Our target was a bacterial plasmid stabilization protein, or possibly one domain of it. The site spanned a stretch of strand near its N-terminus, the neighbouring strands and the helices alongside.

Here is the target sequence: MAEYRVFETNQFYKDLTKLAPHRENQIRAKLVKYCYPQIRQEPHFGPNIKRLKGWEPPTWRYRIGDWRFFYEIDEPNKIVSFLTMEHRREAYR

And here is the antibody Fv we started from: VH: EVQLVESGGGLVQPGGSLRLSCAASGFTFSIYAMHWVRQAPGKGLEWVASILSMRGTISYADSVKGRFTISADTSKNTAYLQMNSLRAEDTAVYYCARSLELDYGVIIGGLIFAYWGQGTLVTVSS VL: DIQMTQSPSSLSASVGDRVTITCRASQSIDNWLAWYQQKPGKAPKLLIYSASKLQSGVPSRFSGSRSGTDFTLTISSLQPEDFATYYCQQFNDDDALTFGQGTKVEIK

Residues are numbered sequentially along each chain, rather than by an antibody scheme. Every structure and outcome you will meet was computed, and none was measured.

At the outset, heavy-chain CDR-H3 ran along the target's V6, F7 and E8, while CDR-H1 and CDR-H2 covered F7 and I79. The light chain met the helical residues Y13, K14, T17 and K18. Each variant was compared with the parent, meaning the best design up to that point.

In the heavy-chain I107→R variant, the predicted interaction with the target was greatly weakened. This CDR-H3 isoleucine had rested against the target's F7 and made backbone hydrogen bonds to V6 and E8. With arginine, the model found no reliable placement for the antibody. A long, charged side chain was probably hard to accommodate where the backbones paired.

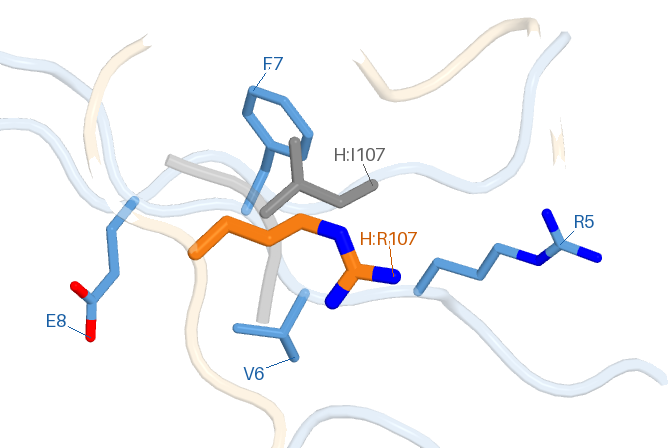
Heavy-chain I107→R beside the target's R5, V6, F7 and E8, with the old side chain gray, the new one orange and target residues blue. Here and below, any dashes link polar atoms that lie close in one sampled model; the description keeps to bonds found in a majority of the models.

In simulations of the complex, the heavy-chain M54→F variant was predicted to bind more favorably than the parent. Both side chains, in CDR-H2, lay against the target's F7 and I79, but a rigid ring may have fitted that hydrophobic patch better than flexible methionine. Nearby, heavy-chain I31 gained contact with the target's R5 and F7, and heavy-chain R55 hydrogen-bonded to S81. This became the parent.

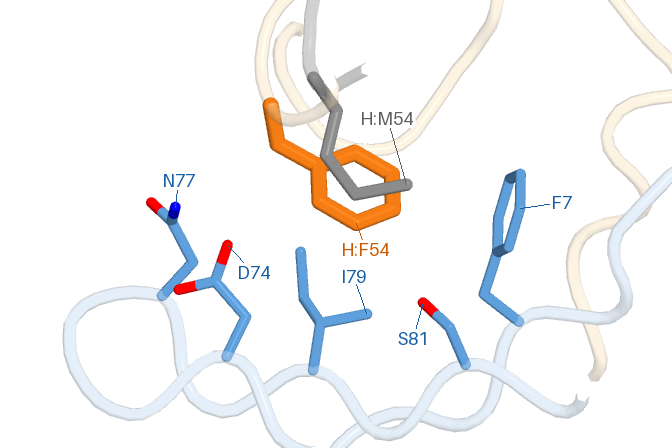
Heavy-chain M54→F near the target's F7, D74, N77, I79 and S81.

Heavy-chain I108→R sharply weakened predicted binding. The isoleucine, again in CDR-H3, had nestled against the target's E8 and Y13, and without it no dependable pose emerged. Even with a glutamate nearby, arginine was apparently a poor substitute for that hydrophobic packing.

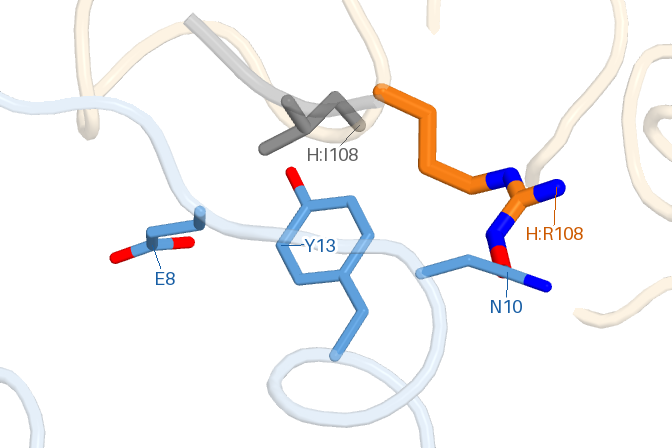
Heavy-chain I108→R with the target's E8, N10 and Y13.

With heavy-chain V106→P, the modelled interaction was much weaker. Valine had fitted among the target's V6, E8 and Y36, whereas proline only grazed V6. Contacts also disappeared farther away, including the light-chain N92 backbone bond to the target's K14. Proline likely both removed useful packing and distorted CDR-H3.

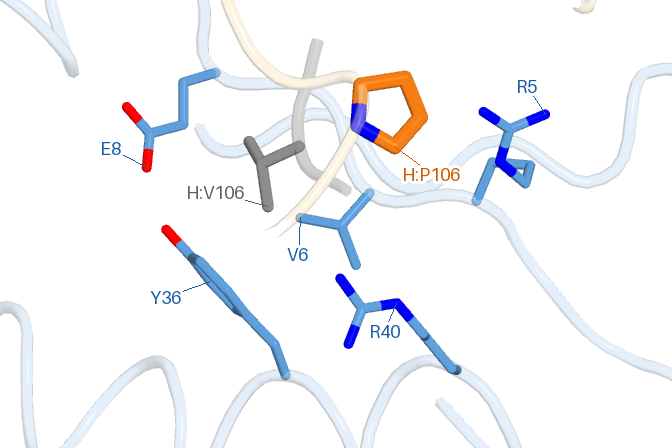
Heavy-chain V106→P among the target's R5, V6, E8, Y36 and R40.

The heavy-chain G109→A variant was predicted to bind less favorably than the parent. Alanine kept glycine's backbone hydrogen bonding to the target's E8 and added contacts with F7 and N10. However, heavy-chain I31 lost the target's F7, and heavy-chain R55 lost its bond to S81. Even a methyl group seems to have nudged the partners out of their fit.

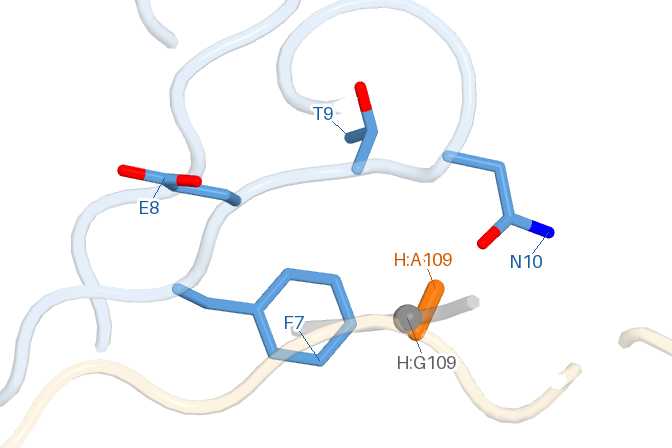
Heavy-chain G109→A alongside the target's F7, E8, T9 and N10.

Light-chain D93→L had essentially no effect on predicted binding. This CDR-L3 aspartate had no lasting contact with the target, and leucine merely brushed K14. Light-chain D94 let go of the target's N10, while heavy-chain E101 gained a salt bridge to R5. Position 93 was probably too peripheral to matter much, and the parent stayed.

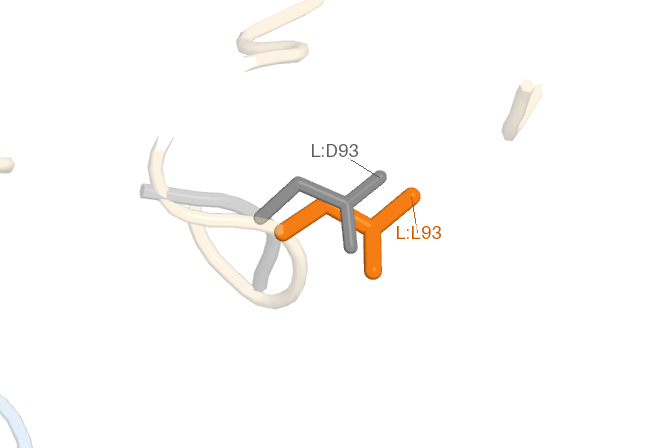
Light-chain D93→L, with no target residue near enough to be drawn.

In the heavy-chain G110→A variant, the computed interaction was strengthened. Glycine had skimmed the target's N10, and alanine skimmed both N10 and Y13. Elsewhere, heavy-chain Y32 gained a hydrogen bond to the target's R5 and heavy-chain F54 reached D74, although contacts with F7 and N10 were lost at other positions. The methyl may have filled a small gap or steadied CDR-H3. It was carried forward alongside heavy-chain F54.

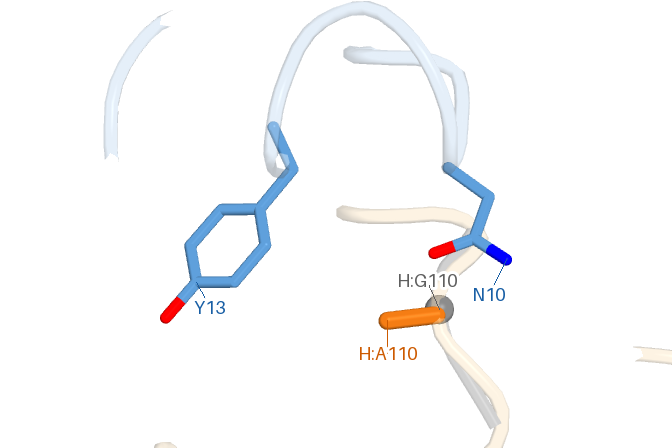
Heavy-chain G110→A next to the target's N10 and Y13.

Simulations predicted that the light-chain Y49→W variant would bind less favorably than the parent. By now this framework tyrosine was only just touching the target's Y13. Tryptophan made fuller contact, but the light-chain F91 backbone lost its hydrogen bond to the target's K14. Perhaps the larger ring displaced the light chain from the helix.

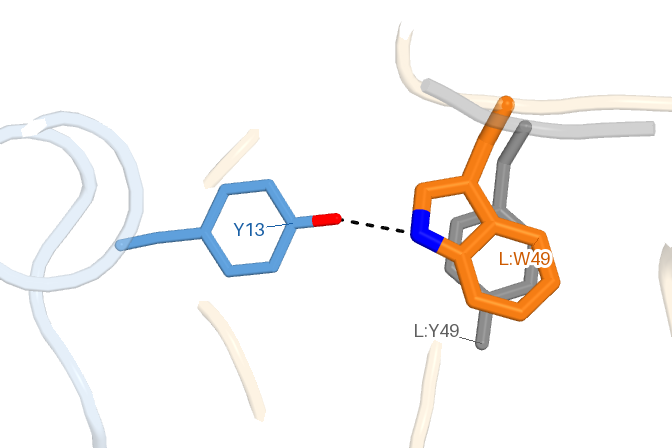
Light-chain Y49→W beside the target's Y13.

Heavy-chain F54→L weakened predicted binding. Leucine touched the same target residues as phenylalanine, F7, D74 and I79, and heavy-chain T28 even gained a hydrogen bond to R5, so the contacts alone did not explain it. Taken with methionine, the result suggested that a flat ring suited this patch better than an aliphatic chain.

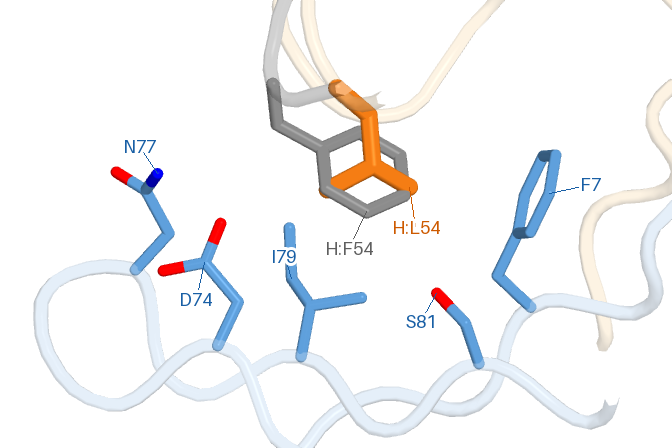
Heavy-chain F54→L near the target's F7, D74, N77, I79 and S81.

With heavy-chain I107→P, the predicted interaction grew stronger. Proline has no amide hydrogen, and the backbone bonding to the target's V6 was lost, but the bond to E8 and the packing against F7 survived. Heavy-chain V106 now also reached the target's F7, and light-chain F91 packed against K14, while heavy-chain I108 lost E8. A compact residue may have let the loop settle more comfortably. Proline joined the two earlier mutations in the parent.

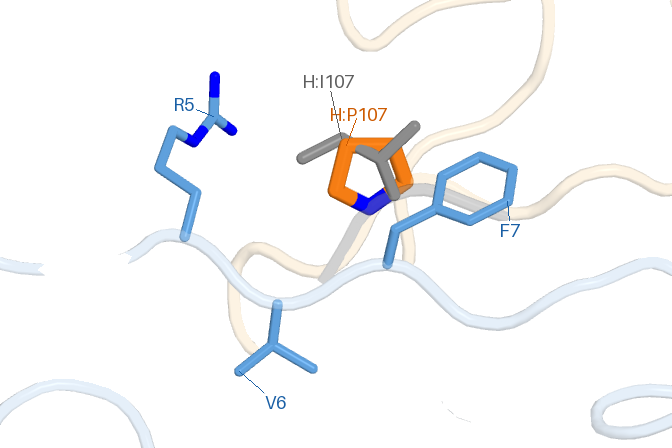
Heavy-chain I107→P alongside the target's R5, V6 and F7.

The heavy-chain F54→H variant was computed to bind about as favorably as the parent. Histidine held on to the target's F7 and I79, though not D74. Heavy-chain R55 traded its hydrogen bond to the target's S81 for simple packing, and light-chain D30 formed a salt bridge with K18. That a polar ring could stand in, where methionine and leucine fell short, again pointed to shape. Phenylalanine stayed.

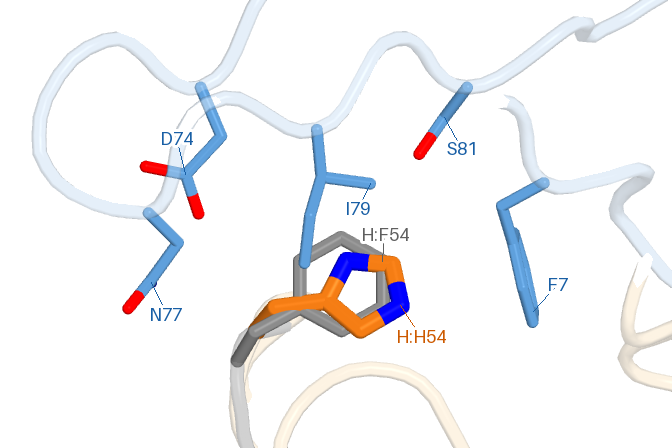
Heavy-chain F54→H near the target's F7, D74, N77, I79 and S81.

Heavy-chain A110→Q greatly weakened modelled binding. Where alanine had lightly touched the target's N10 and Y13, glutamine pressed against Y13 and K14. The light-chain F91 bond to K14 disappeared, as did heavy-chain contacts with the target's D74 and S81, and light-chain K53 came close to the like-charged target R28. The longer side chain probably wedged the interface out of position.

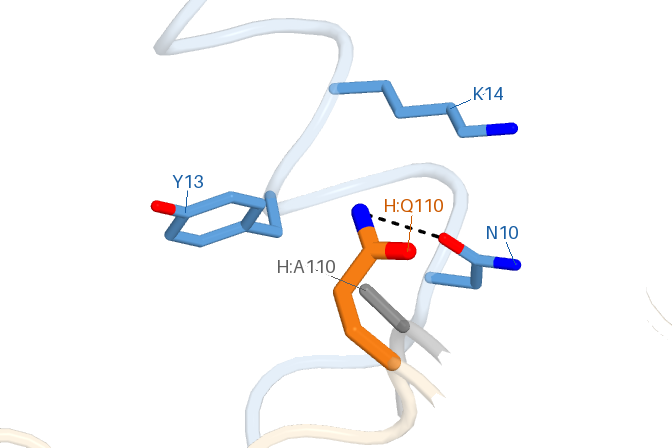
Heavy-chain A110→Q with the target's N10, Y13 and K14.

In the heavy-chain Y32→E variant, the computed interaction was far weaker. In this parent, the CDR-H1 tyrosine only grazed the target's R5. You might expect glutamate to pair with that arginine, but it just brushed R5 and N77, and the existing salt bridge from heavy-chain E101 to R5 broke. Despite new packing on the target's Y13, contacts with F7 and S81 also suffered. The tyrosine may have supported the surrounding loops, or a second acid may have disturbed E101.

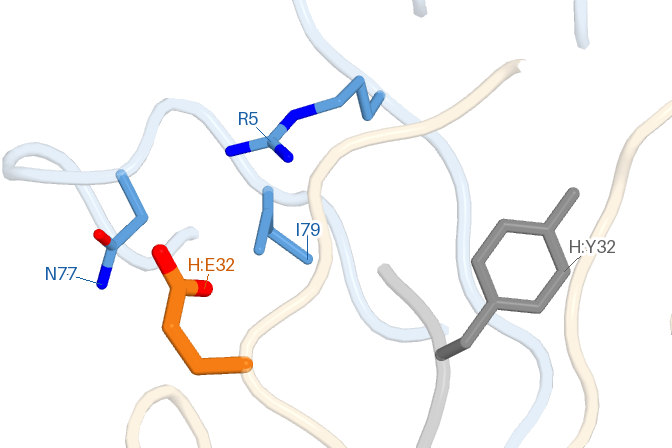
Heavy-chain Y32→E near the target's R5, N77 and I79, with the old binder laid onto the new pose.

In simulations, the heavy-chain A110→L variant was predicted to bind much less favorably than the parent. Leucine turned alanine's light touch on the target's N10 and Y13 into firm contact, but light-chain W32 came away from T17 and K18, and light-chain F91 again lost its bond to K14. Since polar glutamine and hydrophobic leucine fared alike, size was the likely problem.

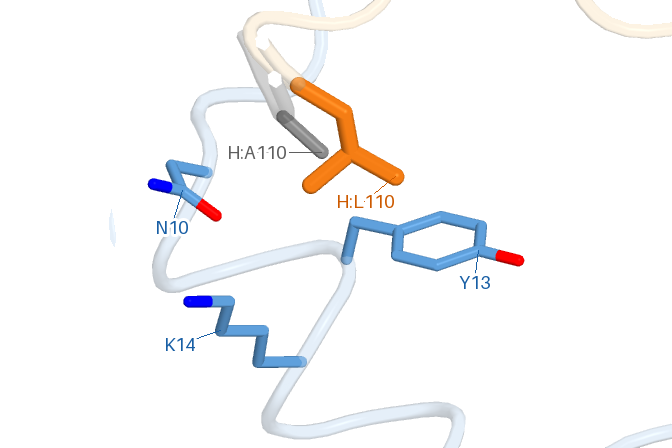
Heavy-chain A110→L with the target's N10, Y13 and K14.

Heavy-chain P107→A left predicted binding about the same. Alanine gave up proline's packing on the target's F7, kept the backbone bond to E8 and restored the one to V6. Heavy-chain I108 and A110 also packed against the target's E8 and Y13, respectively. So proline's ring was apparently not essential, and compactness may best explain the results at this position. The parent kept its proline.

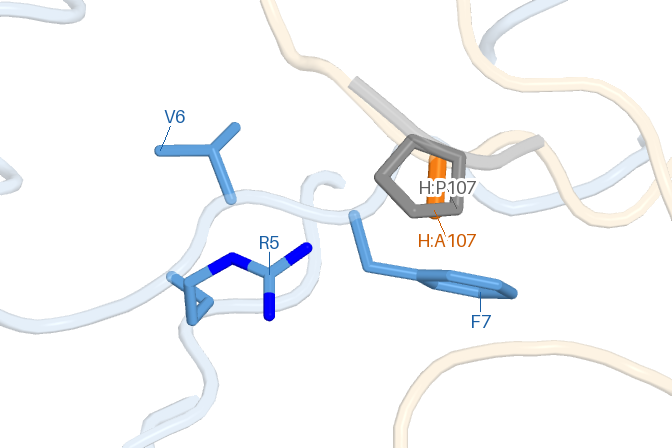
Heavy-chain P107→A alongside the target's R5, V6 and F7.

The best design overall carried heavy-chain M54→F + I107→P + G110→A, with the light chain unchanged. It was predicted to bind far better than the starting antibody, with a confidently modelled interface.

Here is its sequence: VH: EVQLVESGGGLVQPGGSLRLSCAASGFTFSIYAMHWVRQAPGKGLEWVASILSFRGTISYADSVKGRFTISADTSKNTAYLQMNSLRAEDTAVYYCARSLELDYGVPIGALIFAYWGQGTLVTVSS VL: DIQMTQSPSSLSASVGDRVTITCRASQSIDNWLAWYQQKPGKAPKLLIYSASKLQSGVPSRFSGSRSGTDFTLTISSLQPEDFATYYCQQFNDDDALTFGQGTKVEIK

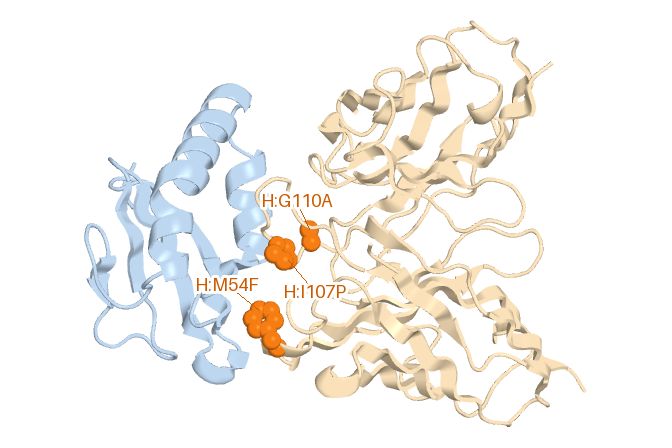
The whole final complex, with the target pale blue, the binder pale orange and the side chains that differ from the start as orange spheres.

So what did this target want? The predictions favored a CDR-H3 lying close against the target's strand, with backbone bonds to E8 from heavy-chain positions 107 and 109. That meant a compact proline or alanine at 107, glycine at 109 and alanine at 110, with hydrophobic heavy-chain V106 and I108 packing toward the target's Y36 and Y13. Over the target's F7 and I79, they favored a flat ring at heavy-chain 54, either phenylalanine or histidine.

Around that core, the best model placed heavy-chain Y104 against the target's R28, V32 and Y36, and light-chain W32 and F91 on the helix around K14. Salt bridges joined heavy-chain E101 to the target's R5, heavy-chain R55 to E72 and light-chain K53 to E24, although none of these residues was itself mutated.

The predictions disfavored arginine at heavy-chain 107 or 108, proline at 106, glutamate at 32 and extra bulk at 109, along with side chains larger than alanine at heavy-chain 110 and tryptophan at light-chain 49. In these models, extra contact at one position often came at the expense of the fit elsewhere.